Designing a nanobody against a Streptomyces anti-sigma factor antagonist

The target is an anti-sigma factor antagonist from Streptomyces, a member of a family that helps regulate bacterial transcription. The site is a set of beta strands with neighboring helices and loops, where hydrophobic side chains lie among arginines and glutamates.

Target sequence: MTSLFHLCTACPHTHVSRDVRDGLTVVRIRGEVDIATAPEIQARLDEATRPTVPRVLIDLTDVDFMDCSGLRLLVRAERRVRERSGELRLLFHQPAIHKLLRAGGLAARFRTAAPPLERSP

Starting nanobody sequence: QVQLVESGGGLVQAGGSLRLACIASGRTFSNLEMAWFRQAPGKEREFVAAISGIDGSTYYGESVKGRFTISRDNAKNTVYLQMNRLKPEDTAVYFCAAVGVALYGSGSPSMYLFWGQGTQVTVSS

Folding the sequences together gives this model.
Amino acid sequence: MTSLFHLCTACPHTHVSRDVRDGLTVVRIRGEVDIATAPEIQARLDEATRPTVPRVLIDLTDVDFMDCSGLRLLVRAERRVRERSGELRLLFHQPAIHKLLRAGGLAARFRTAAPPLERSP
Amino acid sequence: QVQLVESGGGLVQAGGSLRLACIASGRTFSNLEMAWFRQAPGKEREFVAAISGIDGSTYYGESVKGRFTISRDNAKNTVYLQMNRLKPEDTAVYFCAAVGVALYGSGSPSMYLFWGQGTQVTVSS
């Protein structure tokens, strides 16, 4: 059953990538977000939110499935960013993810987005 | 993939009005936050207004509050900026921009993933 993480090219895998550009960290998640995949995703989000003013975008546009494990990951990431006075944004388009976020009560946190600070001359 | 195209810029006398439009094409992202930024010559890009894709809440920069109104029409994939009582200081290139919804923090220009090419607004004395 575990014959071959090394050789399991046909297995569905959650793929998590991280790209840093101009101080923005993009964490892209593909595939399924559930209890089996959550530990790896959490590790990558913890890395992304470790800096002292983390600016993170979580890109879920290629996520096929997300359950309550995904909600817990997002809440953890938000707390870590808030503690460090950073910025966290979420990109998705799936109606099922939108419904999950509303049902889980996370939608209220999305409504607290503040405008960017004006730059002082 | 989202493409943003601005329109409605032009030359207007001080005290006048203009209405900018930004049409989004590609996949429908009704939950994107849409925003307007502007950049005057020799200055850094300045936040003008934003509208949430989640609940339609609007936000304005202090220099435009009370004069500008942002709105959106999801059926047309279009966001608008109504600019009233225009001043010469409003002269700039106006950019439409879009980003994922905020979970925490104020957005900076570097967080916006999609940008239009801009439309020139010139306010003469």

All structures and binding effects here come from computation and would need testing at the bench. Residues are numbered sequentially along each chain, not by an antibody scheme.

Of the nanobody's three binding loops, CDR3 dominates the starting interface. Its Val101 forms a backbone hydrogen bond with target Leu90, and its Leu103 and Tyr104 pair likewise with target Leu88. CDR1 lies by target Phe92 and His93, and CDR2 by target Phe110 and Arg111. Each trial alters the incumbent, the best design so far.

Trial 1 makes A102L/P109I in CDR3, and predicted affinity increases. Leu102 keeps alanine's contact with target Arg89 and also reaches target Glu87. Ile109 grazes target Arg119 and Ser120, whereas proline had no lasting partner. Extra packing may help, but neither substitution can be credited alone. The variant becomes the incumbent.

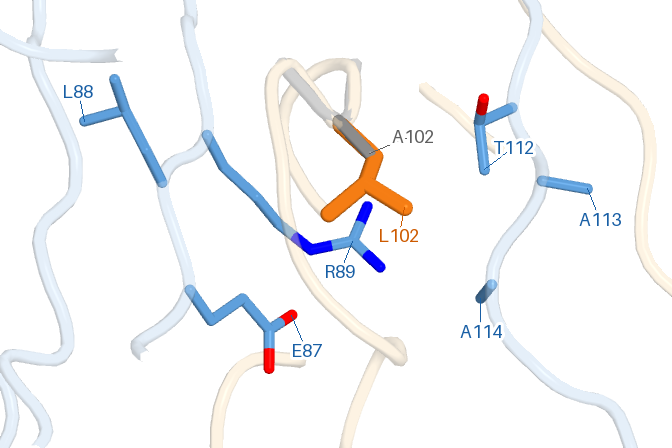
A102L beside target Glu87 and Arg89, with the old side chain gray, the new one orange and target residues blue. Dashes in these pictures mark polar contacts in a single prediction; the description keeps to bonds found in a majority of the models.

Trial 2, V101S in CDR3, gives a poorer predicted binder. The backbone hydrogen bond to target Leu90 survives, but valine's contact with target Phe110 disappears. A small polar side chain probably covers this hydrophobic surface less well, so backbone pairing seems to be only part of the position's job. Val101 stays.

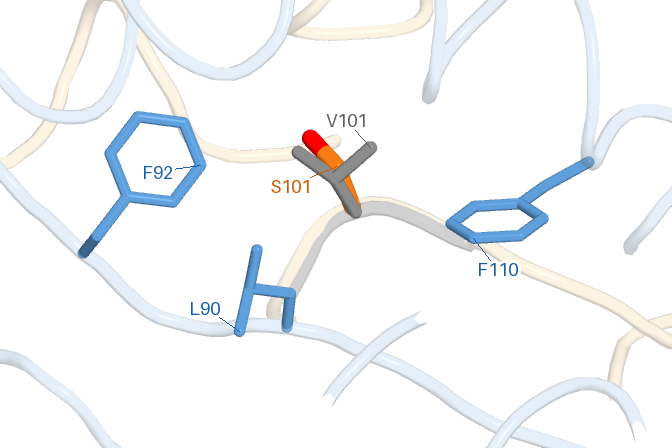
V101S with target Leu90, Phe92 and Phe110.

Trial 3 introduces V99T/L102A in CDR3, and the modelled interface improves. Thr99 rests against target Arg89 as valine did, while the restored Ala102 keeps that same partner and gives up target Glu87. Binder Phe29 gains contact with target Thr61 and His93. Threonine's hydroxyl may suit the charged surroundings, though no new hydrogen bond appears. Both substitutions are carried forward, along with the earlier Ile109.

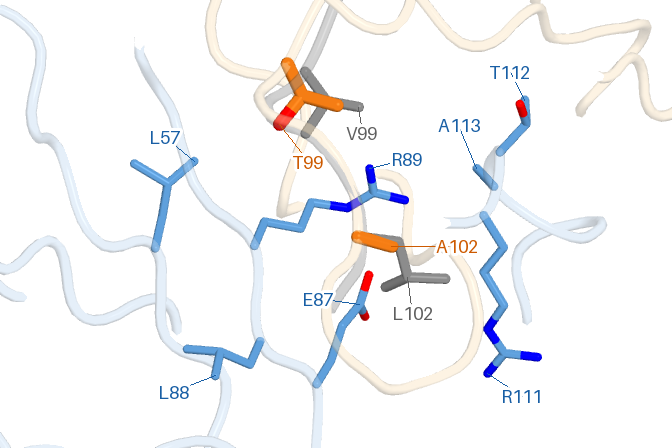
V99T/L102A near target Leu57, Glu87 and Arg89.

Trial 4, N31L/M111K, is strongly disfavored by the calculation. The variant cannot be placed reliably on the target, so only the old contacts offer clues. Asn31 in CDR1 hydrogen bonds to the backbone of target Phe92, which a leucine side chain cannot do. Met111 in CDR3 nestles among target Leu24, Arg55, Glu87 and Arg89, where lysine would bring a positive charge close to the arginines. Either could be costly, and neither is kept.

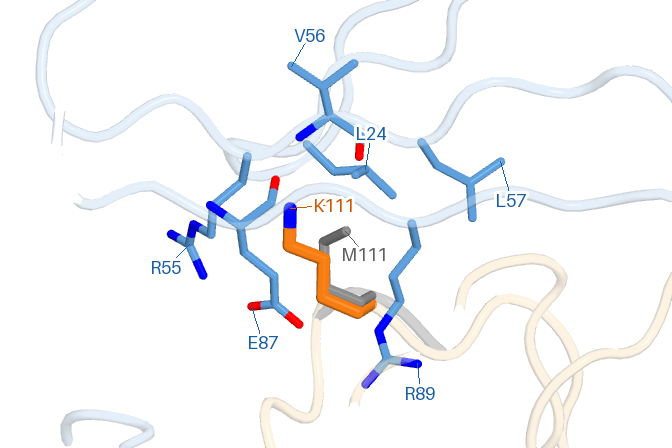
M111K laid onto the earlier design's pose, among target Leu24, Arg55, Glu87 and Arg89.

With S52D/L113Y in trial 5, predicted affinity is higher. Position 52 in CDR2 has no persistent contact before or after. In CDR3, Leu113 reached only target Leu57, whereas tyrosine also covers target Arg21 and Val26, with a backbone hydrogen bond to that arginine. The broader ring is a plausible explanation, although it is not tested alone. Both substitutions join the incumbent.

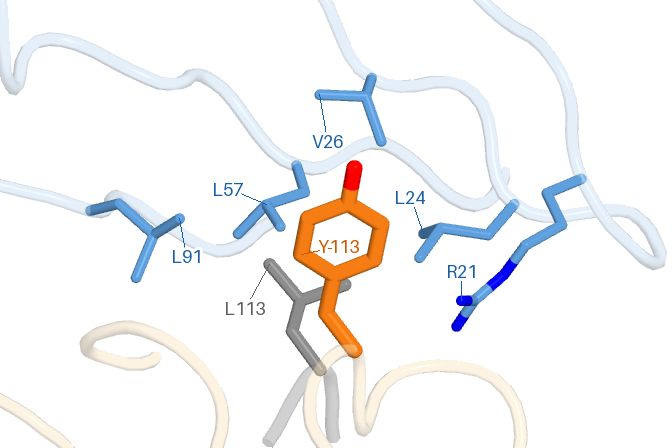
L113Y with target Arg21, Val26 and Leu57.

Trial 6 makes Y59E/Y104E, and predicted affinity decreases sharply. In CDR2, Glu59 loses tyrosine's contact with target Pro115. In CDR3, Glu104 loses both the packing against target Arg82 and Gly86 and the backbone pairing with target Leu88. It sits near target Glu78, and the nanobody shifts. Repulsion between these carboxylates may contribute. The incumbent stands.

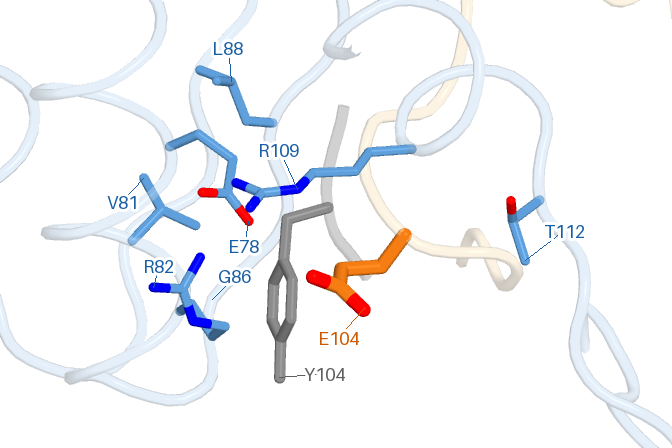
Y104E near target Glu78, Arg82 and Leu88.

Trial 7, N31T/I109M, leaves predicted affinity about the same. Thr31 reproduces asparagine's packing and hydrogen bond with target Phe92, as one small polar residue often can for another. Met109 loses only a glancing contact with target Arg119. The pair is not adopted.

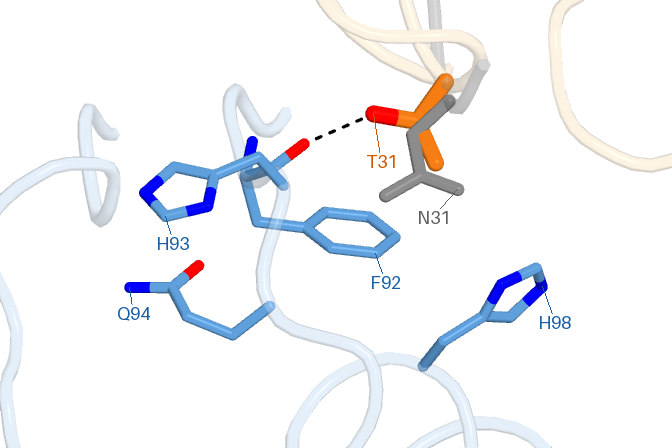
N31T beside target Phe92, His93 and His98.

Trial 8 tests N31K/S110M and gives a comparable predicted binder. Lys31 stays against target Phe92 but moves its hydrogen bond to target His98. In CDR3, Met110 replaces serine's hydrogen bond to target Arg55 with packing against that residue. Each position seems to trade one interaction for another, and the incumbent remains.

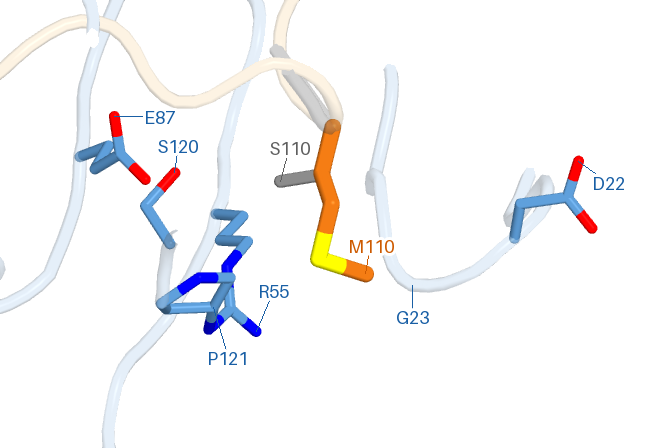
S110M near target Arg55 and Glu87.

In trial 9, T28D/Y104K, the modelled interface deteriorates. Position 28 in CDR1 only brushes target His93 in either form. Lys104 retains the backbone pairing with target Leu88 and lies along target Val81 and Arg82, but it replaces an aromatic ring with a positive charge beside an arginine. Together with trial 6, this suggests that tyrosine suits the position better than either charge, though both trials include another substitution. Neither change is retained.

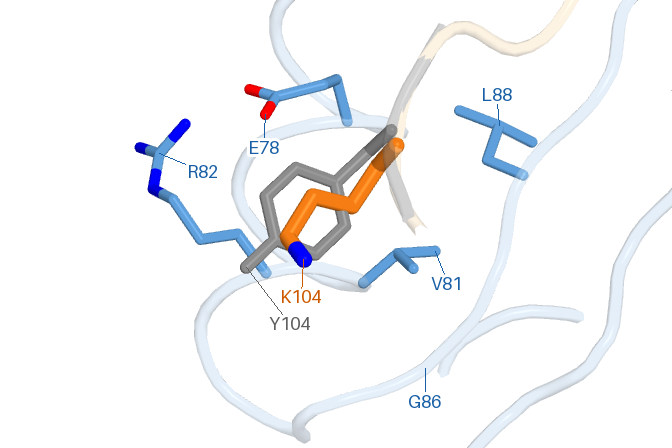
Y104K with target Val81, Arg82 and Leu88.

Trial 10 makes V101Y, and predicted affinity is essentially unchanged. Tyrosine preserves the backbone bond to target Leu90 and the contact valine now makes with target Phe92, and also reaches target Ala107. Read alongside the serine result, this suggests that the position needs nonpolar surface and valine already supplies enough. Valine is kept.

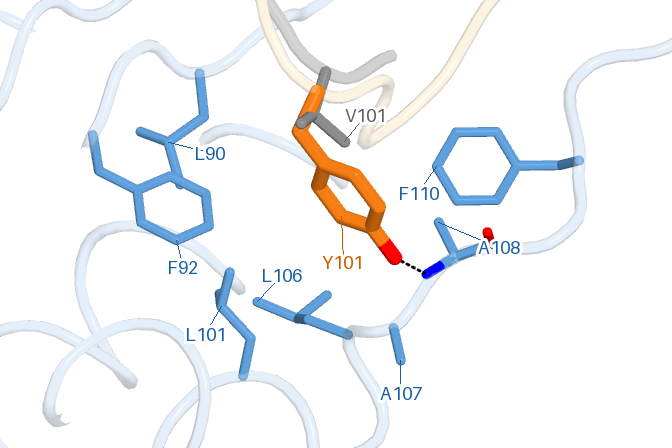
V101Y among target Leu90, Phe92 and Ala107.

Trial 11, N31T/G105H, yields a much poorer predicted binder. Thr31 again maintains the contacts with target Phe92. In CDR3, Gly105 only skimmed target Gly86, Glu87 and Ala113, while histidine lies against target Ala114 and hydrogen bonds to its backbone. These new contacts do not explain the loss. Because N31T was tolerated in trial 7, suspicion falls on G105H, perhaps because the loop needs glycine's flexibility or small size. The variant is dropped.

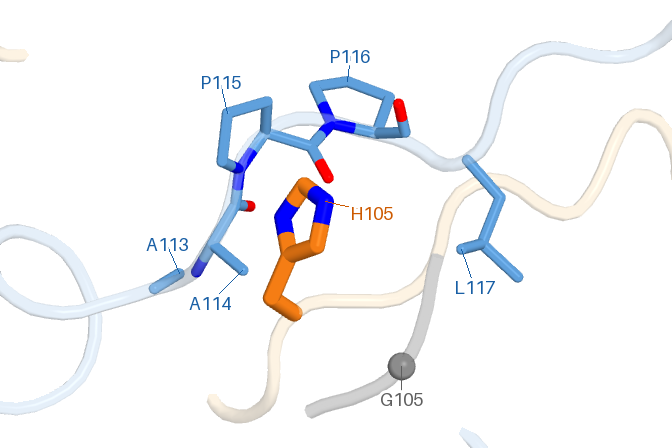
G105H near target Ala113, Ala114 and Pro115, with the old binder laid onto the new pose.

Trial 12 brings S57Y/Y59I to CDR2, and the calculation shows no clear preference. Tyr57 loses serine's faint contact with target Arg111, while Ile59 meets target Pro116 in place of Pro115. This edge of the interface appears tolerant of such rearrangement. The incumbent is unchanged.

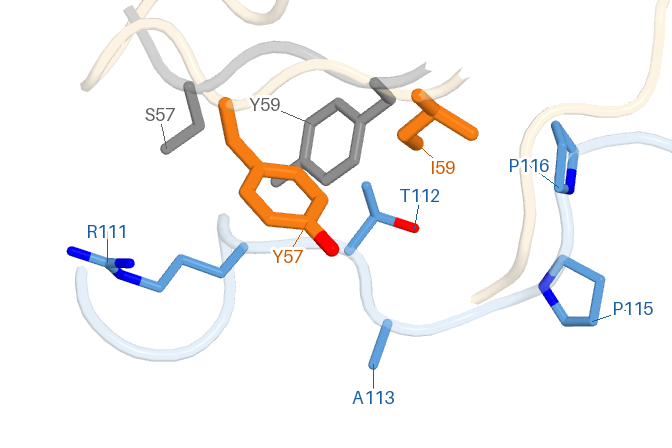
S57Y/Y59I near target Arg111, Pro115 and Pro116.

Trial 13, A102R, is favored by the calculation. Like alanine, Arg102 contacts target Arg89, but it now puts like charges close together, and binder Asn31 loses its packing against target Phe92. The gain belongs to this single substitution, yet the contacts do not account for it. Arg102 enters the incumbent.

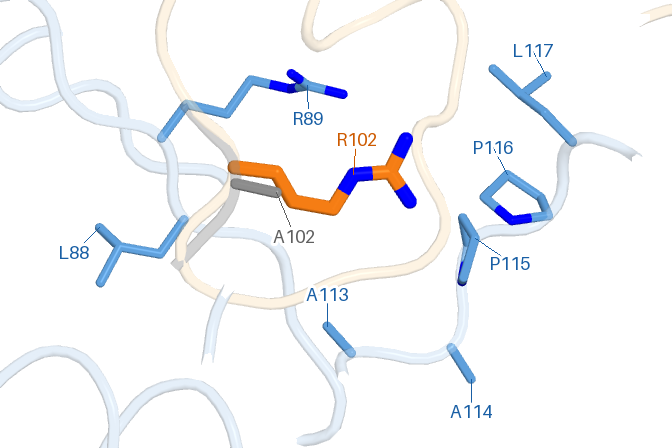
A102R with target Arg89, Ala114 and Pro115.

With S106G/Y113I in trial 14, predicted affinity holds roughly steady. In CDR3, Gly106 loses the backbone hydrogen bond to target Glu87, and Ile113 keeps target Leu57 but gives up target Arg21 and Val26. A new salt bridge from binder Asp52 to target Arg111 may compensate. The result cautions against treating Tyr113 as essential, but the pair is not taken forward.

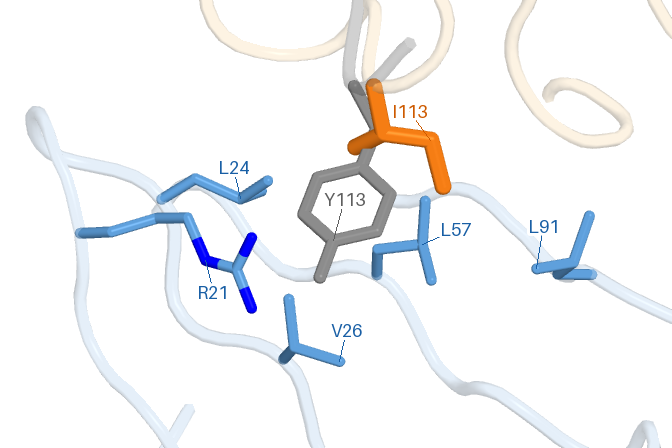
Y113I beside target Arg21, Val26 and Leu57.

Trial 15 makes S108A/F114L in CDR3, and predicted affinity is far lower. Ser108 hydrogen bonded to target Glu87 through both backbone and side chain, whereas alanine hardly reaches it. Leu114 loses the contact phenylalanine made with target Leu91. A polar anchor and a hydrophobic contact vanish together, so their costs cannot be separated. Both original residues stay.

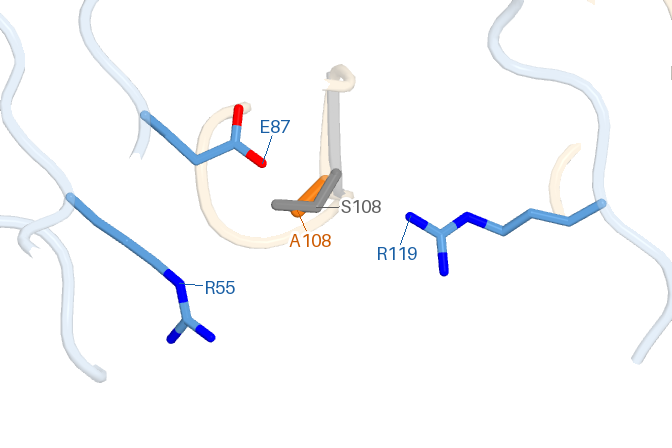
S108A near target Arg55, Glu87 and Arg119.

Trial 16, R27K in CDR1, makes no appreciable difference to predicted affinity. Lysine keeps the salt bridge to target Asp62 but loses arginine's hydrogen bond to the backbone of target Thr61, suggesting that this bond adds little. Arg27 remains.

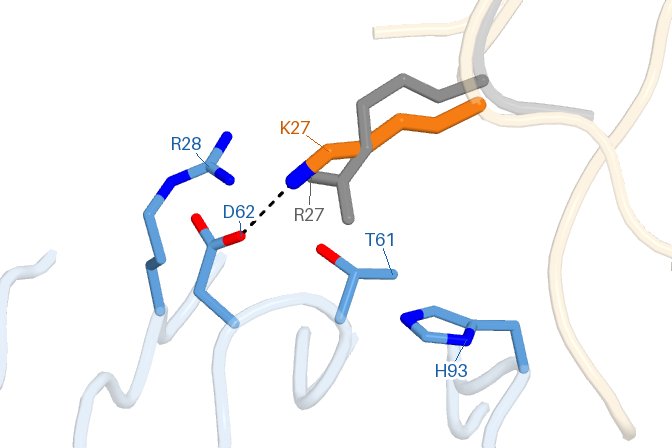
R27K with target Thr61 and Asp62.

The best design overall is the incumbent from trial 13. It carries S52D/V99T/A102R/P109I/L113Y, and its predicted affinity is far higher than that of the starting nanobody, with a confidently modelled interface.

Final sequence: QVQLVESGGGLVQAGGSLRLACIASGRTFSNLEMAWFRQAPGKEREFVAAIDGIDGSTYYGESVKGRFTISRDNAKNTVYLQMNRLKPEDTAVYFCAATGVRLYGSGSISMYYFWGQGTQVTVSS

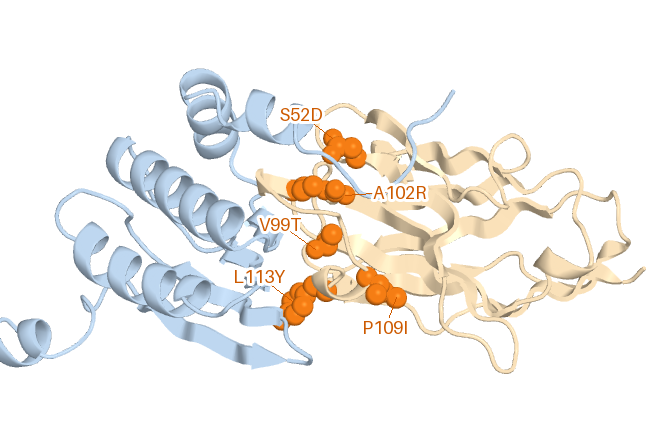
The whole final complex, with the target pale blue, the binder pale orange and side chains that differ from the start as orange spheres.

Against this target, the predictions favor a CDR3 whose backbone at positions 101, 103 and 104 pairs with the target strand bearing Leu88 and Leu90. Binder position 101 does well with valine or tyrosine, Leu103 sits among hydrophobic residues including target Leu106 and Phe110, and position 104 fares best as tyrosine. Farther along the loop, the favored designs keep Gly105, a hydrogen-bonding Ser108 facing target Glu87, an uncharged Met111 by target Arg55 and Arg89, and an aromatic Phe114 against target Leu91. Tyr113 covers target Arg21, Val26 and Leu57, though isoleucine is tolerated. Thr99 comes from a favored pair, and Arg102 is favored on its own for reasons the contacts leave open.

Outside CDR3, the predictions accept either arginine or lysine at binder position 27, opposite target Asp62, and several hydrogen-bonding side chains at position 31. They disfavor serine at binder position 101. Judging from paired substitutions, they also argue against a charge at 104, lysine at 111 or leucine at 31, histidine at 105, and removing the Ser108 hydroxyl together with the Phe114 ring.